# Changes to a minibinder against an aldehyde-activating protein

A cysteine, grouped with two more cysteines and a histidine, marks this site on the aldehyde-activating protein from Sphingomonadaceae. A 70-residue minibinder was altered in rounds, each built on and compared with the current lead. All structures and binding effects described here were computed, not measured.

Target sequence: MTDQHEGGCLCGAIRYAFTGDPLVTGLCHCRHCQRQSGAPFSVVSGVEDARLTVHGTPKTYVDSSDSGHPVYRLFCAECGSPLISRLAAMPGLSFIKAGTLDQPGLWRPAFEVYCERSWPWLPALAEVRYPLSNAGASE

Starting binder, the first lead: GKIKDQKLSDLKVFFYIKVKDGNKTYYFLIERKPDGTYELFDTANSKRIILTEEELEKIEDYEVIPIDFG

Here is the predicted structure of the unmutated complex.
């Protein structure tokens, strides 16, 4: 039996669901993730769009990235919760902000990116760590 | 961007590639498993392929796409 996972924004206007484990869970220290989340990093779980159902209508902020490809940041316009990020360079994937899951601690990050931007009092949280994006050398 | 002079097997645990095969383009999320094999997930078609390192290194005409949120 494959488990269904659900989450949503703070106010409940946006809900999502998917079945089974995410394809990947990672941790990003980039400044855009820090500013959008109001936290030291985002934990994101990647799920293919075909497995993800979204109820309600998130608002999209079109952001940029170091690689020059757009980042679509979906959030709740009523309460501000960041929910999902989609990378234009990775069609067919949605990255769930893991803190919005009803059970947020299920999946450990397999890697950390933009560790150069990590706050100095944070320990390493995953064995594989990259100074910048995961296209560069790992630490 | 493409990592110069780097083999796919030199990349660590997770990476994402765009592969051109004639006029078709494929996208794979790739995980290196503890047993040394590679799981390639075709994100558009939700299909999974398991390759050995030798089979992985036969992939040509690809670009490594960074997981880059900013």
């Amino acid at each position: 039996m494959t488990d269904q996972h659900e989450g949503g924004c703070l106010c409940g206007a946006i809900r999502y669901a998917f079945t089974g484990d995410p394809l990947v869970t990672g941790l990003c220290h980039c400044r855009h993730c820090q500013r959008q989340s109001g936290a030291p990093f985002s934990v994101v779980s990647g799920v293919e769009d075909a497995r993800l159902t979204v109820h309600g209508t998130p608002k999209t902020y079109v952001d940029s990235s170091d690689s020059g490809h757009p980042v679509y940041r979906l959030f709740c316009a009523e309460c501000g919760s960041p929910l999902i990020s989609r990378l234009a360079a990775m069609p067919g994937l949605s990255f769930i902000k893991a803190g919005t899951l009803d059970q947020p601690g299920l999946w450990r990050p397999a890697f950390e990116v933009y560790c150069e931007r990590s706050w100095p009092w944070l320990p390493a949280l995953a064995e594989v760590r990259y100074p910048l994006s995961n296209a560069g050398a790992s630490e | 961007g493409k990592i110069k002079d780097q083999k796919l097997s030199d990349l660590k645990v997770f990476f994402y590639i765009k592969v051109k095969d004639g006029n078709k383009t494929y996208y794979f999320l790739i995980e290196r498993k503890p047993d040394g094999t590679y799981e390639l997930f075709d994100t558009a078609n939700s299909k999974r392929i398991i390759l050995t390192e030798e089979e992985l290194e036969k992939i040509e005409d690809y670009e490594v796409i960074p997981i880059d949120f900013g």

## Round 1: I67L

I67L was predicted to leave binding essentially unchanged and was not kept. In the binder's C-terminal loop, leucine retained isoleucine's packing against target Met90 and Phe111 and its backbone hydrogen bond to Asn134, and also reached Phe95. The two isomers seemed equally suited to this hydrophobic patch.

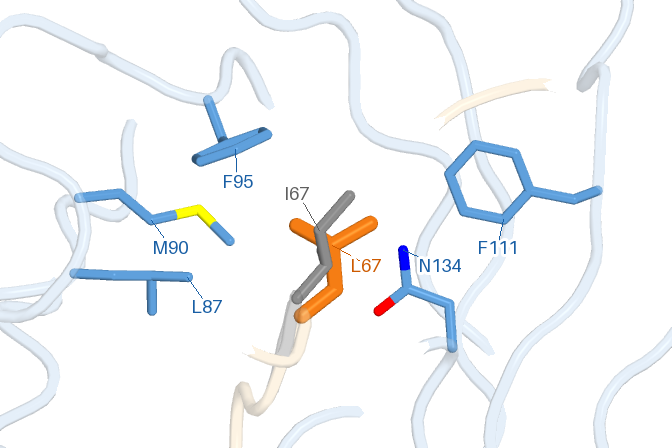
I67L (old side chain gray, new orange) with target Met90, Phe95, Phe111 and Asn134 (blue). The close-ups each come from a single predicted structure, whose polar contacts are dashed; the discussion ignores those that don't recur across predictions.

## Round 2: P66N/F69H

P66N/F69H was predicted to weaken binding, so the lead stood. Binder Phe69 had occupied a pocket lined by target Cys28, Cys33, Val44, Ser85, Leu87 and Phe95. The more polar histidine lost Ser85 and Phe95, a plausible cost, although binder position 66 also shifted from target Ala135 to Ser133.

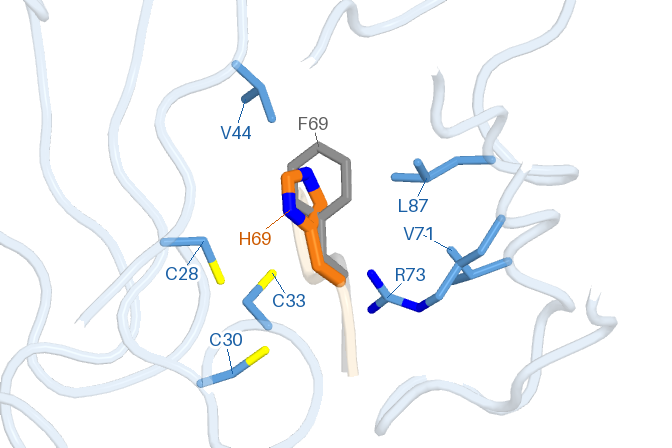
F69H with target Cys28, Cys33, Val44 and Leu87.

## Round 3: Y16M/I67S

Y16M/I67S was predicted to impair binding and was dropped. On the binder's first strand, methionine kept tyrosine's contact with target Met90 but lost Leu93. Binder Ser67 added a hydrogen bond to target Asn134, which apparently did not offset the packing lost at both positions.

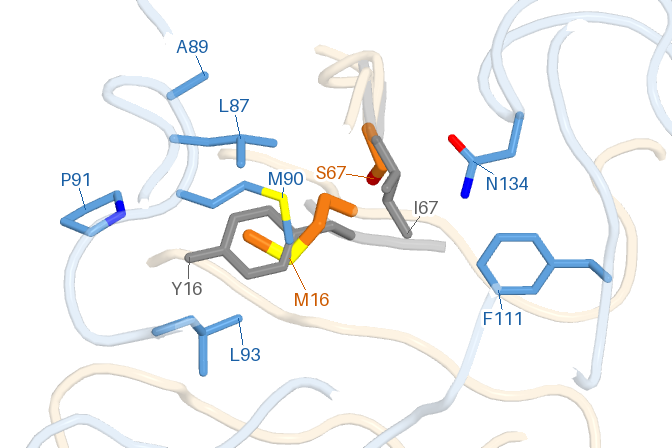
I67S and Y16M with target Met90, Leu93, Phe111 and Asn134.

## Round 4: I3L/K12R/V13A/D68L

Together, I3L/K12R/V13A/D68L were predicted to weaken binding and were discarded. Binder Asp68 had hydrogen-bonded to target Asp66, Ser67 and Tyr114; leucine merely rested against these polar loops. Binder Arg12 also lost lysine's contact with target Val128, so the cause was not isolated.

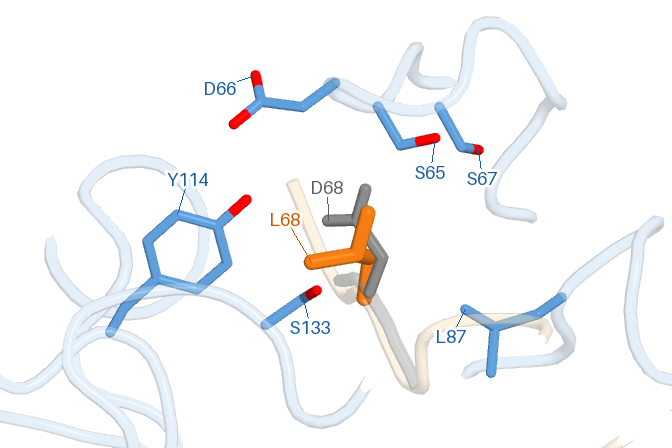
D68L with target Asp66, Ser67, Tyr114 and Ser133.

## Round 5: K12Y/V13I/P66L/F69E

K12Y/V13I/P66L/F69E was predicted to impair binding and was set aside. The binder could not be placed reliably, leaving its contacts unknown. Burying a charge in the largely nonpolar pocket that held binder Phe69 was one possible cause.

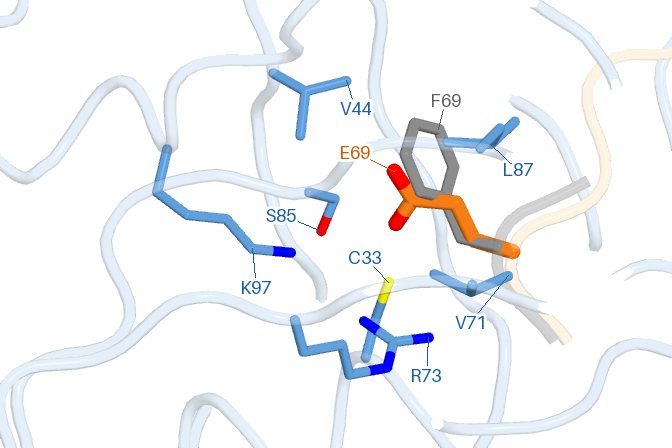
F69E with target Cys33, Val44, Arg73 and Leu87.

## Round 6: I3V

No appreciable effect on binding was predicted for I3V, and the lead stayed. Near the binder's N-terminus, isoleucine had only grazed target Ala135, and valine made no lasting contact.

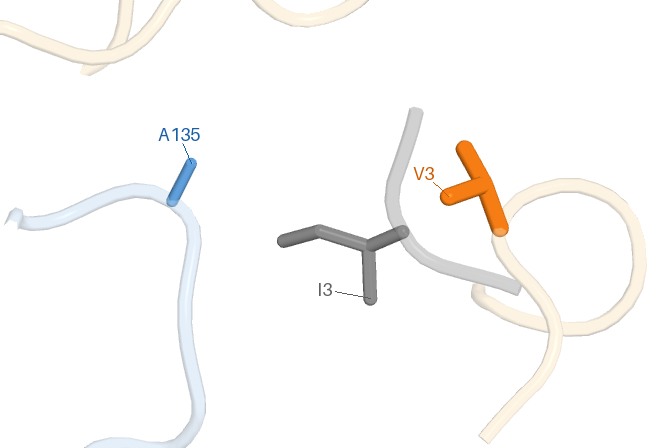
I3V with target Ala135.

## Round 7: F14T

F14T left predicted binding about level and was not adopted. In this binder loop, threonine gave up phenylalanine's packing on target Ala110 and Phe111 but kept Val24 and the backbone hydrogen bond to Asn134. The aromatic ring appeared dispensable.

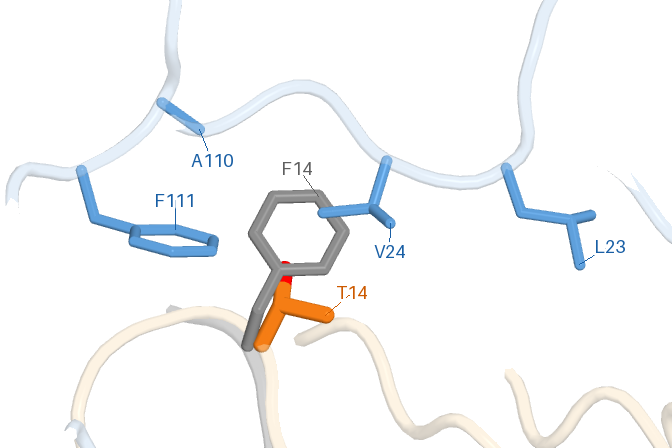
F14T with target Val24, Ala110 and Phe111.

## Round 8: F14M/I65A/D68Q/F69D

F14M/I65A/D68Q/F69D was predicted to weaken binding and went no further. The binder's placement was too uncertain to assign contacts. A carboxylate had again replaced binder Phe69, but shortening binder Ile65, previously against target Ala89 and Met90, could also have mattered.

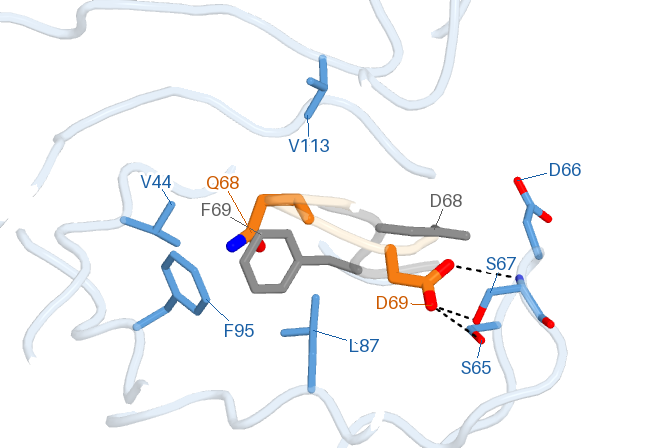
F69D and D68Q with target Val44, Asp66, Ser67, Leu87 and Phe95.

## Round 9: K12E

With K12E, binding was predicted to stay much the same, and lysine was retained. Glutamate in this binder loop still lay against target Val128, Tyr130 and Ser138, adding a hydrogen bond to the serine. The sign of the charge seemed unimportant.

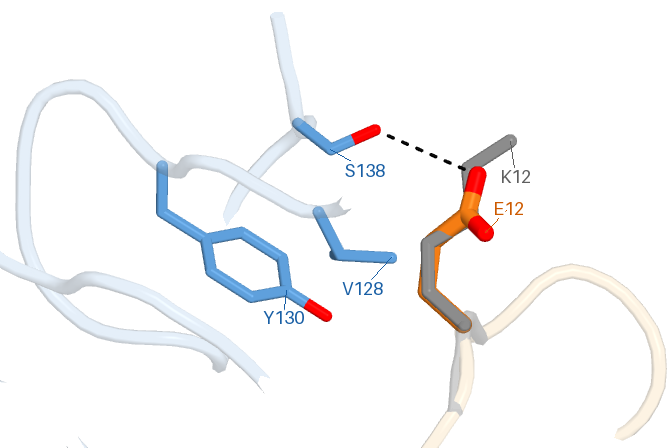
K12E with target Val128, Tyr130 and Ser138.

## Round 10: K12R/F69Y

K12R/F69Y was predicted to impair binding and was rejected. Binder Tyr69 kept most pocket contacts but lost target Ser85, perhaps because its hydroxyl fitted poorly. Binder Arg12 only brushed target Val128 and Tyr130, so either change could have been responsible.

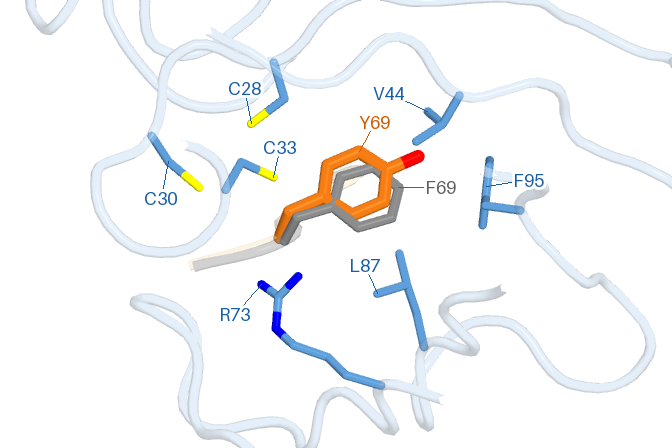
F69Y with target Cys28, Cys33, Val44, Leu87 and Phe95.

## Round 11: I3N/G70L

I3N/G70L was predicted to strengthen binding and became the current lead. The binder's terminal glycine had scarcely met the target. Leucine entered the pocket at target Cys28, Val44 and Phe95, its backbone hydrogen-bonding to Ser85 and Lys97.

Binder Phe69 moved over to target Cys30, His32, Tyr114 and the Ser64–Asp66 loop, so the tail now covered both surfaces. This probably explained the gain, since binder Asn3 made no stable contact, though neither change was tested alone.

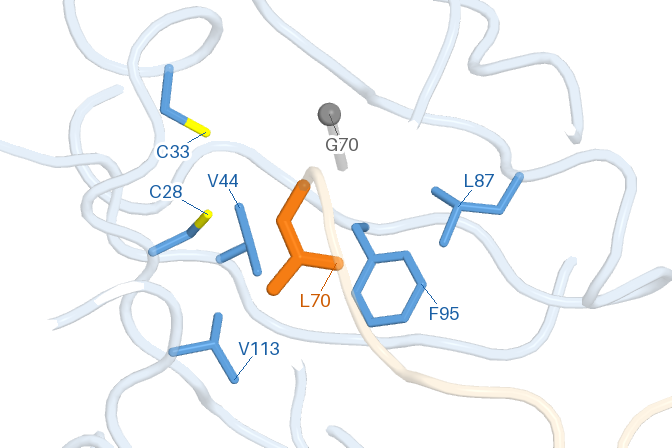
G70L, with the old binder laid onto the new pose, and target Cys28, Val44 and Phe95.

## Round 12: I65Q/P66D/I67E/L70A

I65Q/P66D/I67E/L70A was predicted to weaken binding and was not carried forward. Binder Ala70 kept the backbone hydrogen bonds but lost leucine's pocket packing. Binder Glu67 left target Met90, Phe111 and Asn134 to hydrogen-bond with Ser65 and Ser67. The new polar contacts seemed poor compensation.

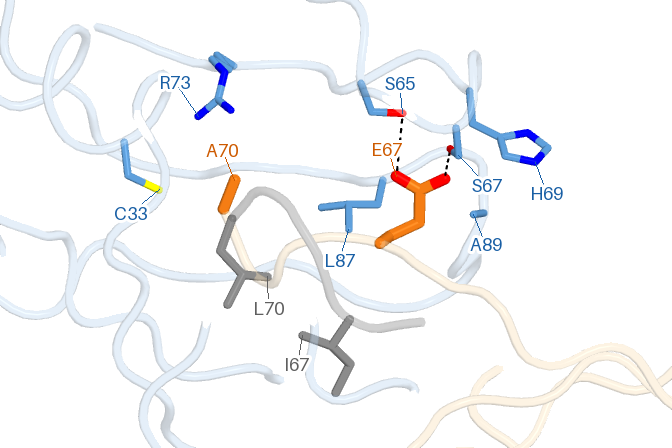
L70A and I67E with target Ser65, Ser67, Leu87 and Ala89.

## Round 13: Q6E/Y16W/L29F/I67N

Q6E/Y16W/L29F/I67N was predicted to impair binding, leaving the lead in place. Binder Trp16 lacked tyrosine's hydrogen bond to the target Pro91 backbone, and the polar binder Asn67 lost target Phe111; either loss might have counted. Binder Phe29 kept leucine's contacts with target Leu23 and Val24.

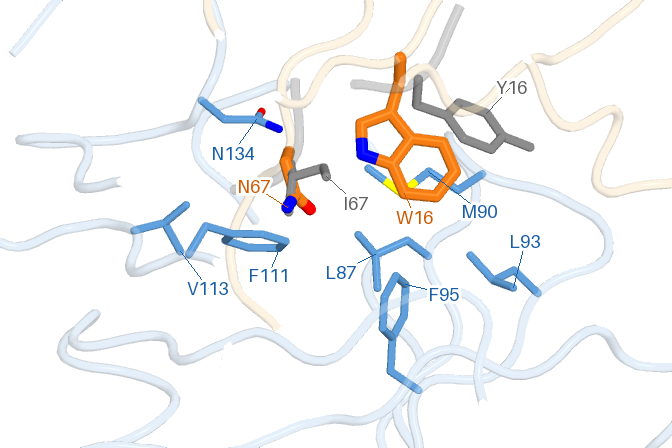
I67N and Y16W with target Met90, Leu93, Phe111 and Asn134.

## Round 14: F69G

F69G alone was predicted to weaken binding, and phenylalanine stayed. Glycine formed a backbone hydrogen bond to target Arg73 but lost the ring's packing around Cys30, His32 and Tyr114. The binder's ring thus appeared useful in its new location.

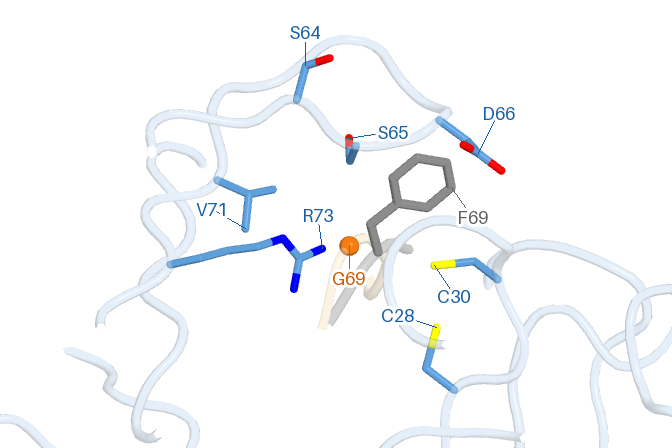
F69G with target Cys30, Ser64, Ser65, Asp66 and Arg73.

## Round 15: F14N/D68W

F14N/D68W was predicted to impair binding and was discarded. Binder Trp68 lay against the target's polar loops without aspartate's hydrogen bonds to Ser65 and Ser67, echoing the earlier leucine. Binder Asn14 also lost contact with target Ala110, Phe111 and Asn134, so the cost may have been shared.

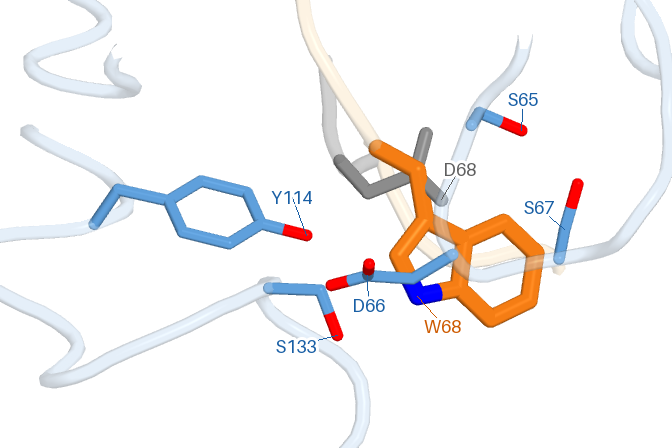
D68W with target Ser65, Asp66, Ser67 and Ser133.

## Round 16: F14L/L29V/D68E/F69L

The combination F14L/L29V/D68E/F69L was predicted to weaken binding and was dropped. Binder Glu68 preserved the serine hydrogen bonds, but the smaller side chains covered less. Binder Leu69 lost target Ser64 and Asp66, binder Val29 lost target Leu23 and Val24, and binder Leu14 kept only target Val24.

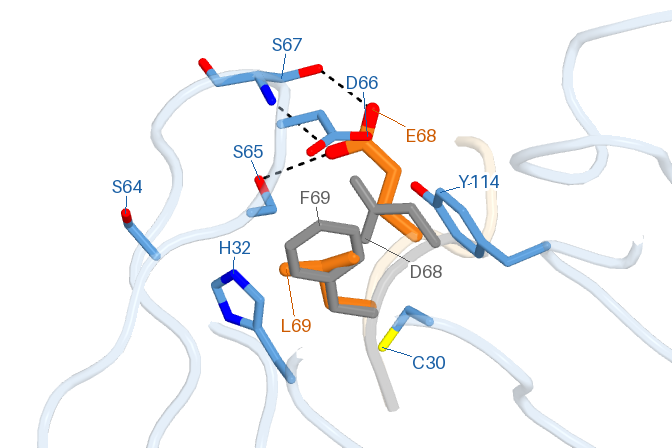
F69L and D68E with target Cys30, His32, Ser65, Ser67 and Tyr114.

## Round 17: F14P

F14P was predicted to strengthen binding greatly and became the current lead. Proline retained phenylalanine's packing on target Val24 and Phe111 but lost Ala110 and the hydrogen bond to Asn134, while binder Leu70 gained target Phe111. These contacts hardly explained so large a gain; proline may have stiffened the binder loop in a favorable shape.

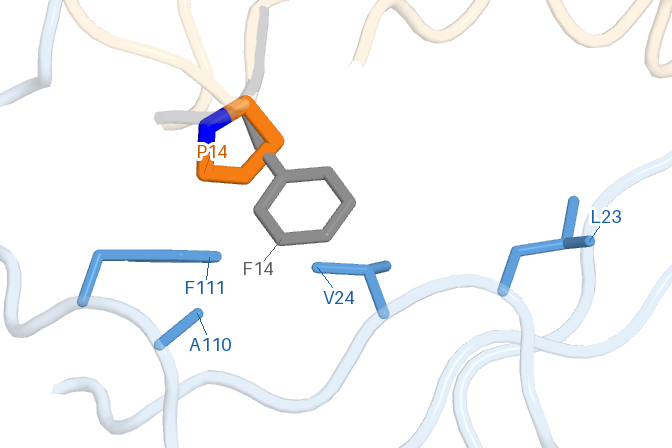
F14P with target Val24, Ala110 and Phe111.

## Round 18: V13S/L29F/F41V/I67F

V13S/L29F/F41V/I67F was predicted to improve binding and took over as the lead. Binder Phe67 added target Phe95 to isoleucine's packing partners, plausibly filling the aromatic patch better. On the binder's strands, Phe29 kept target Leu23 and Val24, while Val41 kept target Leu23 and reached Glu48. Binder Ser13 made no steady contact. No single change could be credited.

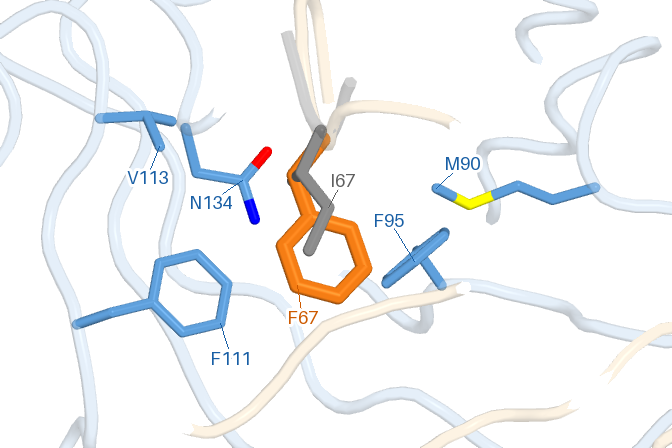
I67F with target Met90, Phe95, Phe111 and Asn134.

## Round 19: K2R/T43Q/P66M/F67L

K2R/T43Q/P66M/F67L was predicted to weaken binding sharply and was rejected. Binder Gln43 lost threonine's hydrogen bond to the target Pro91 backbone, binder Leu67 lost target Phe95, and binder Met66 reached target Ser67 but gave up proline's rigidity. Leucine had earlier matched isoleucine at binder position 67, so it may not have explained the whole drop.

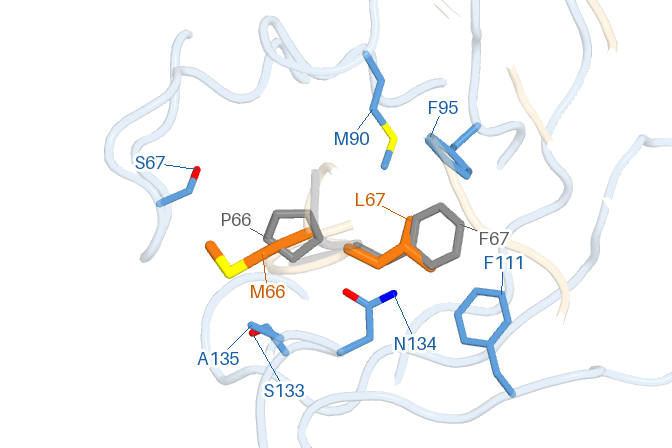
F67L and P66M with target Ser67, Met90, Phe95, Phe111 and Ala135.

## The resulting design

The best design, from round 18, carried I3N/V13S/F14P/L29F/F41V/I67F/G70L. It was predicted to bind far more strongly than the starting binder, with a confidently modelled interface.

Final sequence: GKNKDQKLSDLKSPFYIKVKDGNKTYYFFIERKPDGTYELVDTANSKRIILTEEELEKIEDYEVIPFDFL

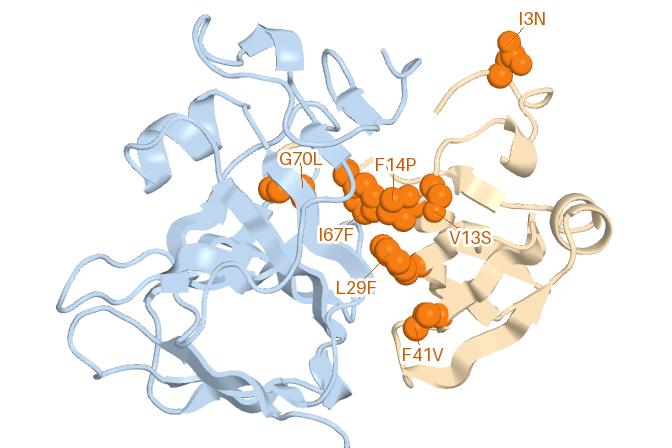
The whole final complex, with the target pale blue, the binder pale orange and side chains that differ from the start as orange spheres.

## What this target wants from a binder

The predictions favored an interface carried largely by the binder's tail. Position 67 suited a large hydrophobic residue, phenylalanine in the best design, against target Met90, Phe95 and Phe111. Binder position 68 suited aspartate, hydrogen-bonded to the target's Ser65–Ser67 loop. Binder Phe69 covered target Cys30, His32 and Tyr114, while binder Leu70 filled the pocket at target Cys28, Val44 and Phe95.

Elsewhere, the predictions strongly favored proline at binder position 14, beside target Val24 and Phe111. The best design also had binder Tyr16 and Thr43 hydrogen-bonded to the target Pro91 backbone, and nonpolar binder residues 29 and 41 against target Leu23. Binder positions 3 and 12 tolerated the single changes tried.

The predictions disfavored polar residues at binder position 67, bulky nonpolar ones at 68, every replacement tried for Phe69, and alanine at 70. Apart from F69G, these were tested only alongside other changes, so their individual costs remained uncertain.